Side-chain changes in a minibinder against a bacterial transglycosylase SLT domain-containing protein

A tryptophan, directly following another in the same helix, was the most distinctive residue of the site examined on this bacterial transglycosylase SLT domain-containing protein. The binder was a helical miniprotein of 89 residues. All structures were computer models, and every effect on binding was predicted from them rather than measured.

Target sequence: MRVNWKLLVIVLLWMLPAHAQVSSTQVQALVEALRLAAPQTGTENDGLYTDWQIKPDNIPRWSRLCTGQEMTPAQFEANDRKAREVLGCVMEDVLKEEYPNSGNSEEVAIRRAAAWWMTGDPNQYNSGQTAEYTQKVLRFYQQQK

Starting binder sequence: MEELSEEEILEILEKAKKELSKVEVLVLAMILFSNSKNANYELKKLKKKYGFTEESFKELEEFYKKYGKENPSFRRLLYGKSDGKNQNQ

Co-folded model of the target and the binder:
């Protein structure tokens, strides 16, 4: 049988692993926990943006992907409501992936999402200084629920 | 893992390349390597081999808008590992 490559790509997109359903309450609790756990640098010109200390290169990409509207780092920093919308979208996607990777443990899923936020690698959630960070995020998360 | 080897994935991509655009090949590669521990390394090699550039990634976002917008698994692939290193601790 000849392969219809375009159809195959579309079908494979829809067959990507199913992600767990997460609530908006869980997502917003995680977003706030990340804000509370963000380190204080003591300078306004540290090259990171908002209370979440976001790398500026992520802001245009994340805003385009999540809202369809590209935002500059300055626009993002000036609009806390929009920042929370974009971060909610990003962290919802991350959390949906990490729930099944955690054996459906909420606590492990939150810690794995926090590890991604800190290091880019969810698997580091229980290692060294990353474990301390992800436990801190989990504590803040639990306070928001 | 009882899935395709690296060599099998590359063979599939070479066949698909004959009928797919660069961005469609990139999407297929991202899907096929999604569970591979070597995925970042293999995708980096493919960037050089197939000439994926910043323009290719703009086209990838167009593809996402058309076919992947309501698919969080696809959007998640677009965030990259380096996107997540926000705290630099």
């Amino acid at each position: 049988m000849r392969v219809n490559w375009k159809l195959l790509v579309i079908v494979l997109l829809w067959m990507l692993p199913a992600h767990a359903q997460v609530s908006s309450t869980q997502v917003q609790a995680l977003v706030e926990a990340l804000r509370l756990a963000a380190p204080q640098t003591g300078t306004e010109n540290d090259g990171l943006y908002t209370d979440w200390q976001i790398k500026p290169d992520n802001i245009p990409r994340w805003s385009r992907l999540c809202t369809g509207q590209e935002m500059t780092p300055a626009q993002f920093e000036a609009n806390d409501r929009k920042a929370r919308e974009v971060l909610g979208c990003v962290m919802e996607d991350v959390l949906k992936e990490e729930y099944p990777n955690s054996g459906n443990s909420e606590e492990v899923a939150i810690r794995r999402a926090a590890a991604w936020w800190m290091t880019g690698d969810p698997n580091q959630y229980n290692s060294g200084q990353t474990a301390e960070y992800t436990q801190k995020v989990l504590r803040f998360y639990q306070q928001q629920k | 893992m009882e899935e395709l080897s690296e060599e099998e994935i590359l063979e599939i991509l070479e066949k698909a390349k004959k009928e797919l655009s660069k961005v469609e090949v990139l999407v297929l590669a991202m899907i096929l390597f999604s569970n591979s521990k070597n995925a970042n390394y293999e995708l980096k090699k493919l960037k050089k081999k197939y000439g994926f550039t910043e323009e290719s990634f703009k086209e990838l976002e167009e593809f996402y808008k058309k076919y992947g917008k309501e698919n969080p698994s696809f959007r998640r692939l677009l965030y990259g590992k380096s996107d997540g290193k926000n705290q630099n601790q």

All changes were made in the binder, and each design was compared with the best so far, called the working design. Initially this was the starting binder, which could not be placed reliably on the target.

Design 1. With Y67I+Q87F swapped in, the binder ended up weaker in the prediction. Helix 4 lost an aromatic ring and the C-terminal loop gained one. Neither binder had a dependable placement, so contacts could not explain the result.

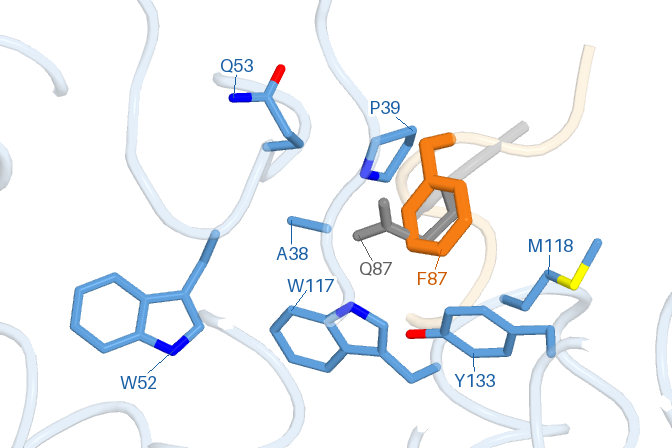
Q87F with target Pro39, Trp52 and Trp117, showing the old side chain in gray, the new in orange and target residues in blue. Only one of the repeated predictions is pictured each time, with dashes for its possible hydrogen bonds; the discussion ignores those that don't recur across predictions.

Design 2. The predicted affinity of E61W+N86K was lower than that of the working design. Removing an acid from helix 4 and adding a lysine to the terminal loop made the binder more positive, but its position remained uncertain.

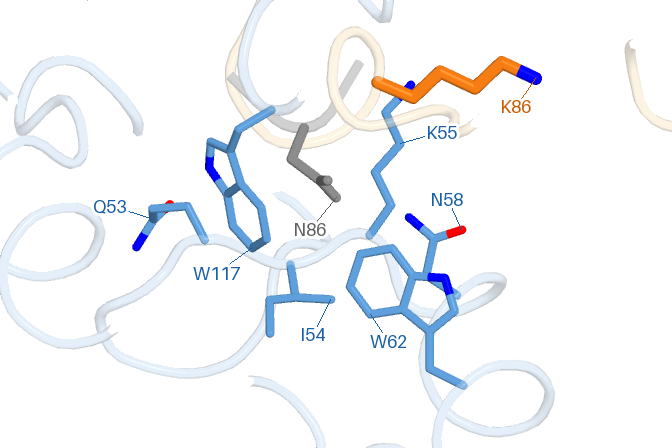
N86K with target Lys55, Asn58, Trp62 and Trp117.

Design 3. The K15E+L28R variant was predicted to bind worse. A charge was reversed in helix 1, and arginine replaced a nonpolar side chain in helix 2. Hydrophobic packing may have suffered, although no reliable contacts were available to show it.

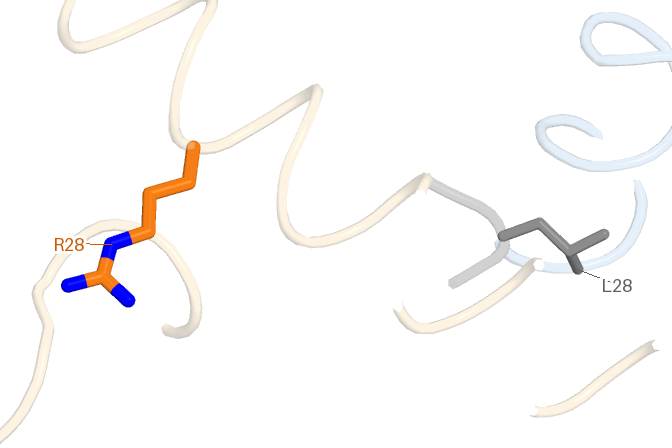
L28R, with no target residue near enough to be drawn.

Design 4. Y64F+L78G was of interest because it impaired predicted binding. Helix 4 lost a hydroxyl, and helix 5 lost an entire side chain. Glycine tends to loosen helices, a possible cause that the uncertain model could not confirm.

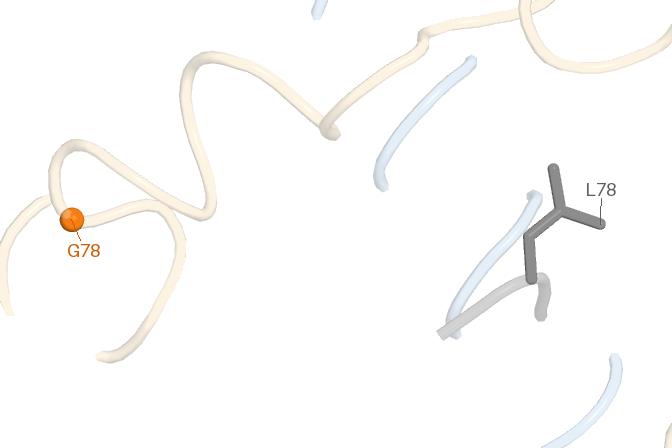
L78G, with no target residue within drawing range.

Design 5. Introducing L28W+R75L gave a weaker binder by computation. Helix 2 received a bulky indole, while leucine replaced a positive charge in helix 5. The added hydrophobic surface did not produce a well-defined complex.

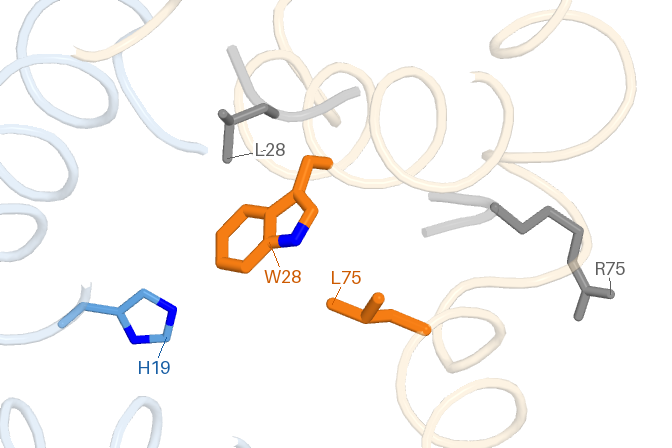
L28W+R75L with target His19.

Design 6. For E19I+K85R, modelled affinity fell below that of the working design. An acid in helix 1 became a branched nonpolar residue, and the loop change preserved a positive charge. The interface was too uncertain to suggest a cause.

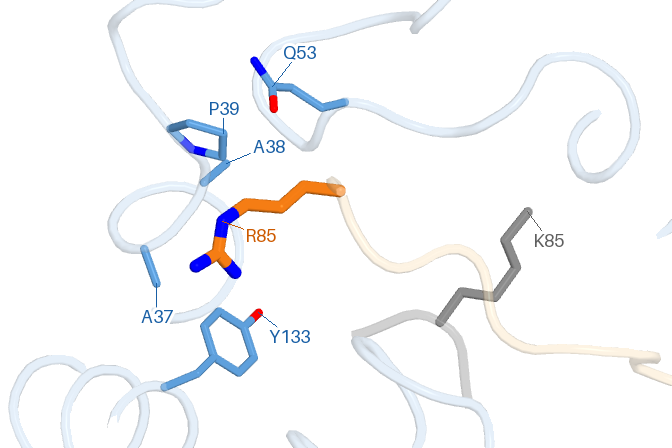
K85R with target Pro39, Gln53 and Tyr133.

Design 7. The P72G+D83N variant was expected to bind less well. Flexible glycine replaced rigid proline in helix 5, and the terminal loop lost a negative charge. Added flexibility might have been costly, but no trustworthy contacts supported that reading.

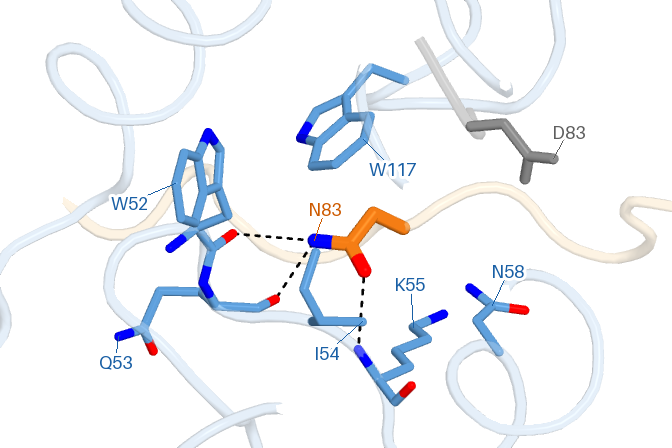
D83N with target Lys55, Asn58 and Trp117.

Design 8. E61D+D83L merited attention for reducing computed binding. The acidic side chain in helix 4 was shortened, and an aspartate in the loop became leucine. The binder again lacked a settled position from which to judge either change.

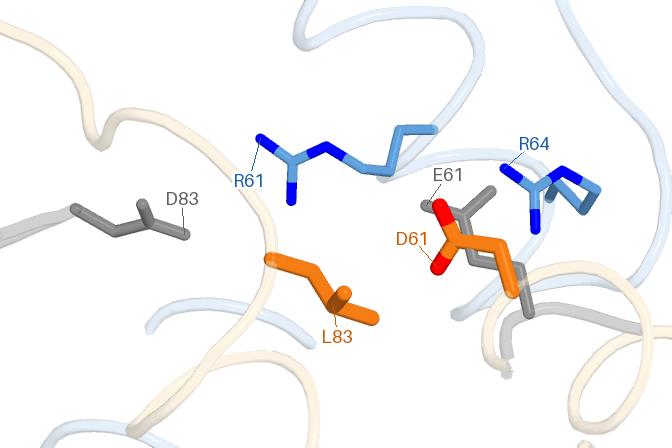
E61D+D83L with target Arg61 and Arg64.

Design 9. Swapping in Y79K+G84L left the binder weaker, as modelled. Helix 5 traded an aromatic ring for a charged chain, and leucine replaced a flexible loop glycine. With no credible interface to examine, the decline went unexplained.

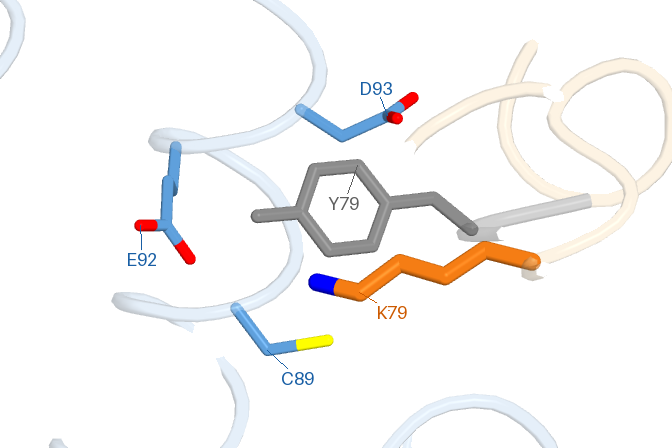
Y79K with target Cys89, Glu92 and Asp93.

Design 10. The predicted affinity of I12L+N86M was higher than that of the working design. The previously unplaced binder now adopted a defined position, with Leu12 in helix 1 against target Trp5 and Met86 in the terminal loop against target Trp117. Methionine is flexible and nonpolar, and plausibly suited an indole better than asparagine or the lysine of design 2. Neither change was tested alone, and both were carried forward.

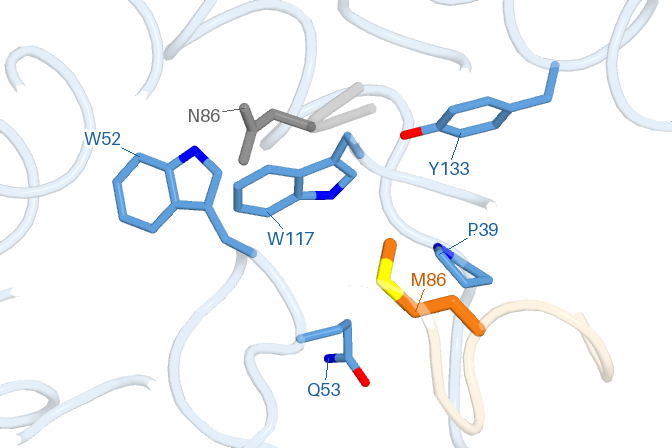
N86M with target Pro39, Trp52 and Trp117.

Design 11. The L28K+Y67R variant was predicted to bind far worse. Binder Leu28 in helix 2 had rested on target Trp5 and Val9, and binder Tyr67 in helix 4 on target Ile10. The variant could no longer be placed reliably, probably because charged side chains were poor partners for this hydrophobic target helix.

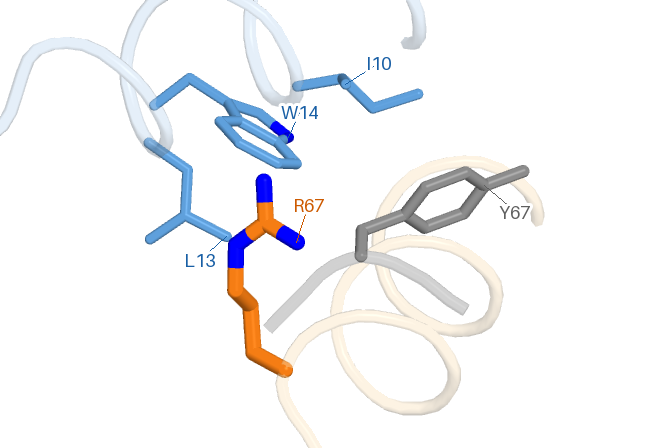
Y67R with target Ile10, Leu13 and Trp14.

Design 12. Y79N+Q89L was notable because it severely impaired predicted binding. Binder Tyr79 in helix 5 had nestled among target Trp62, Leu65, Cys66 and Val90, hydrogen bonding to target Asp93 and, through its backbone, to target Arg61 and Trp62. The binder's terminal Gln89 had lain against target Pro39. No dependable interface remained. Asparagine was presumably too short and polar to fill the tyrosine's place, although the terminal change may have contributed.

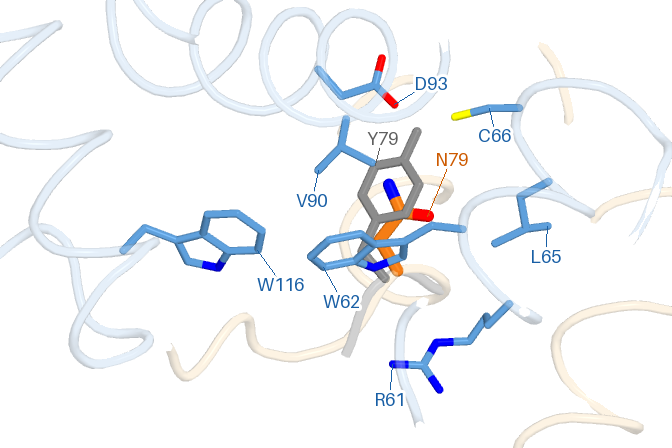
Y79N with target Trp62, Leu65, Val90 and Asp93.

Design 13. With F57K+D83W in place, the binder ended up much weaker in the prediction. Binder Phe57 in helix 4 had leaned on target Arg61, and the backbone of binder Asp83 had hydrogen bonded to target Lys55. The variant's placement was uncertain. The new lysine may have repelled the arginine, or the tryptophan may have distorted the loop.

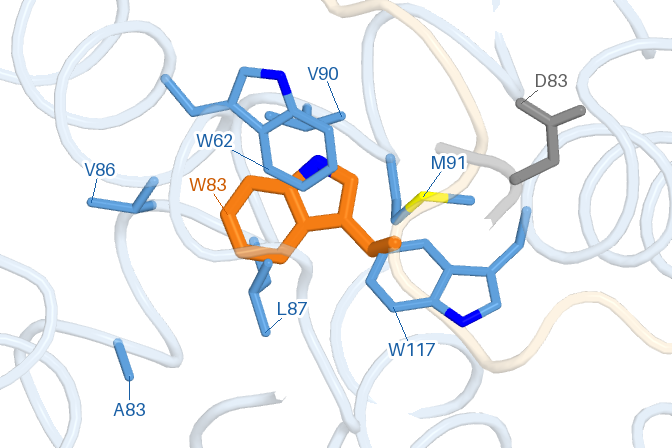
D83W with target Trp62, Val90 and Trp117.

Design 14. Computed affinity for R76S+S82K was far below that of the working design. Binder Arg76 in helix 5 had extended along target Asp93 and Val94 and formed salt bridges with target Glu97 and Glu98. Binder Ser82, in the loop, had contacted target Trp116 and hydrogen bonded to the backbone of target Trp117. The defined interface was lost, perhaps because serine could not complement the acids, or because lysine crowded the tryptophans.

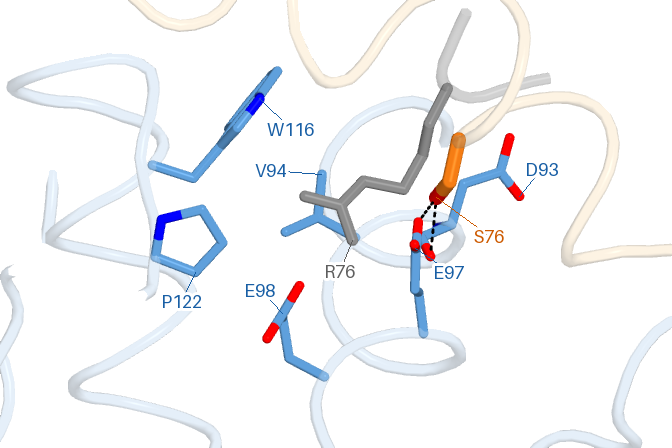
R76S with target Asp93, Val94, Glu97 and Glu98.

Design 15. The K15R+E61W variant was expected to bind much worse. Binder Lys15 in helix 1 had only grazed target Trp5, whereas binder Glu61 in helix 4 had contacted target Leu65 and formed a salt bridge with target Arg64. The variant had no reliable placement. Replacing the paired acid with a bulky ring seemed the likelier cause.

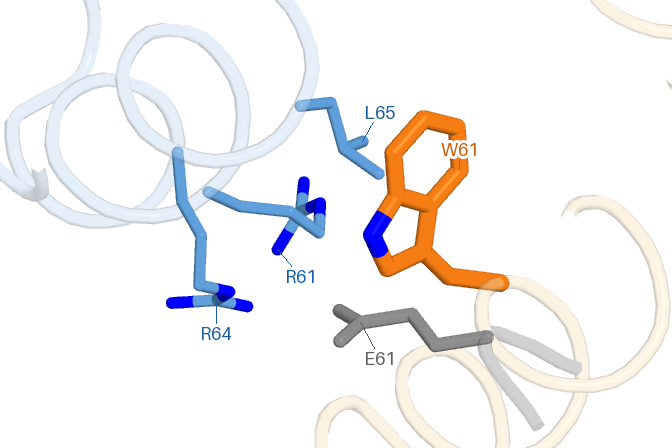
E61W with target Arg61, Arg64 and Leu65.

Design 16. N40A+G80T was of interest because it greatly improved predicted binding. In binder helix 3, Asn40 had made no consistent contact, whereas Ala40 sat against target Pro122. Binder Thr80, in the loop, only brushed target Trp116, as the glycine had brushed target Arg61 and Trp116. Elsewhere, binder Lys37 gained a contact with target Asn101 and a backbone hydrogen bond to target Arg112, and binder Asn38 bonded to target Asn123. Binder Leu12 and Leu28 lost contact with target Trp5. A small, helix-favoring alanine may have let helix 3 settle closer, but its effect was not isolated. Both changes were carried forward.

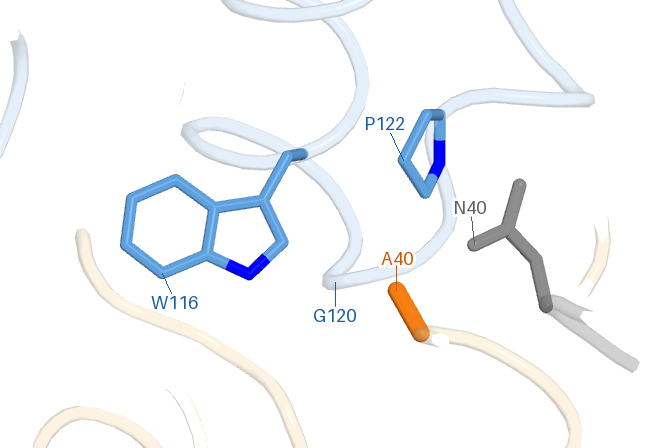
N40A with target Trp116, Gly120 and Pro122.

Design 17. Introducing I31V+R76S gave a far weaker binder by computation. Binder Ile31 in helix 2 had engaged target Leu12, Leu13 and Leu16, and binder Arg76 had still paired with target Glu97 and Glu98. No credible interface survived. Together with design 14, this implicated the lost salt bridges, although the shorter valine may also have loosened packing.

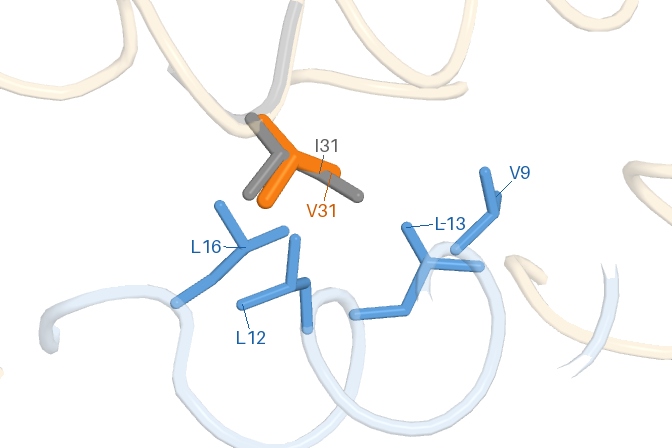
I31V with target Val9, Leu12, Leu13 and Leu16.

Design 18. For K44A+F74R, modelled affinity was much lower than that of the working design. Binder Lys44 in helix 3 had hydrogen bonded to the backbone of target Thr119, and binder Phe74 in helix 5 had rested on target Leu13. The placement became uncertain. Alanine lacks a side-chain donor and arginine suits a leucine surface poorly, so either could have been responsible.

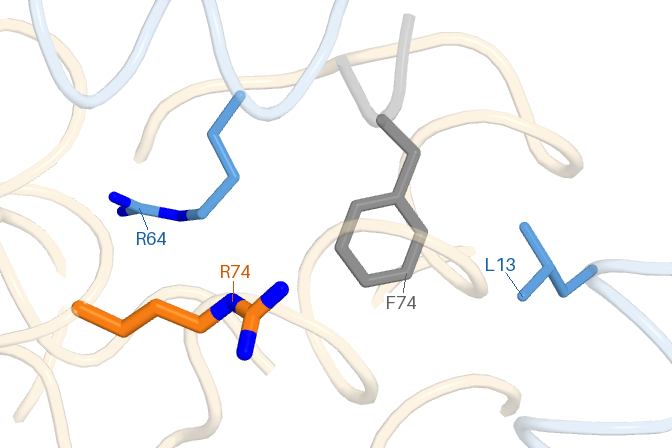
F74R with target Leu13 and Arg64.

Design 19. The N38E+M86L variant was predicted to bind far worse. Binder Asn38 in helix 3 had bonded to target Asn123, but glutamate found no lasting partner. Binder Leu86 kept methionine's contacts with target Trp116 and Trp117, lost target Trp62, and exchanged a backbone hydrogen bond with target Lys55 for one to target Asn58. Binder Lys37 parted from target Asn101 and Arg112, and binder Tyr41 from target Asp121, while binder Leu28 regained target Trp5. Helix 3 apparently loosened, and branched leucine may have fitted the tryptophans less well.

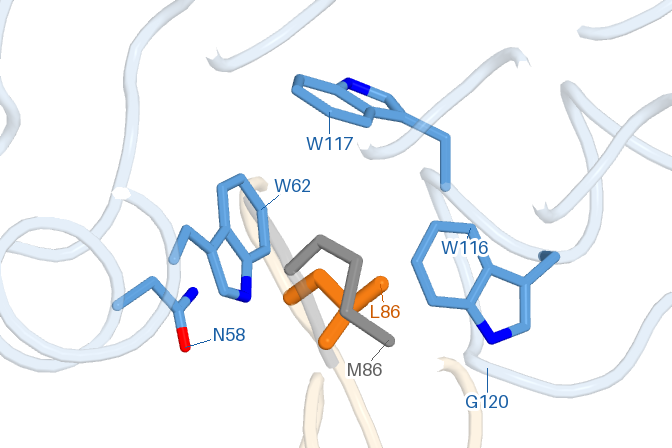
M86L with target Asn58, Trp62, Trp116 and Trp117.

The best overall was design 16, carrying I12L+N40A+G80T+N86M. It had a confidently modelled interface and was predicted to bind far better than the starting binder.

Final binder sequence: MEELSEEEILELLEKAKKELSKVEVLVLAMILFSNSKNAAYELKKLKKKYGFTEESFKELEEFYKKYGKENPSFRRLLYTKSDGKMQNQ

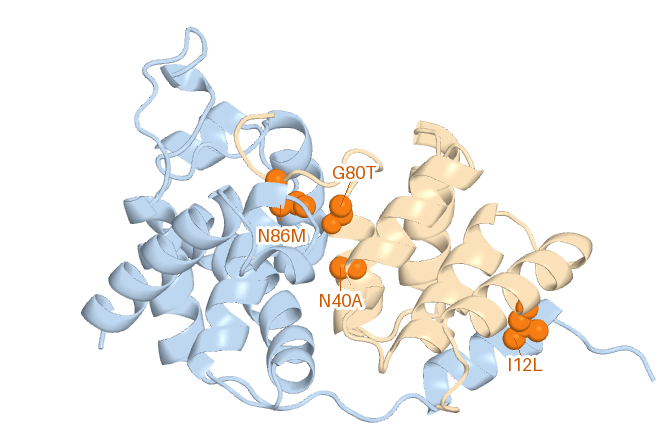
The final complex, with the target in pale blue, the binder in pale orange and the side chains of I12L+N40A+G80T+N86M as orange spheres.

The predictions favored a binder that matched several distinct patches, although paired changes left each position's role an inference. The target's hydrophobic N-terminal stretch called for nonpolar or aromatic partners, supplied by binder Leu28, Ile31, Tyr67 and Phe74. Binder Tyr79 offered a ring to target Trp62 and Leu65 and a hydroxyl to target Asp93. Opposite charges were preferred where binder Arg76 met target Glu97 and Glu98, and where binder Glu61 met target Arg64.

Along target Thr119 to Asn123, the models favored a small residue at binder position 40, flanked by hydrogen-bonding Asn38 and Lys44. The cluster of target Trp62, Trp116 and Trp117 was best served by a flexible methionine at binder position 86. Predicted binding suffered in designs that put charge against the hydrophobic stretch, removed those salt bridges, shrank binder Tyr79 or made binder position 38 acidic.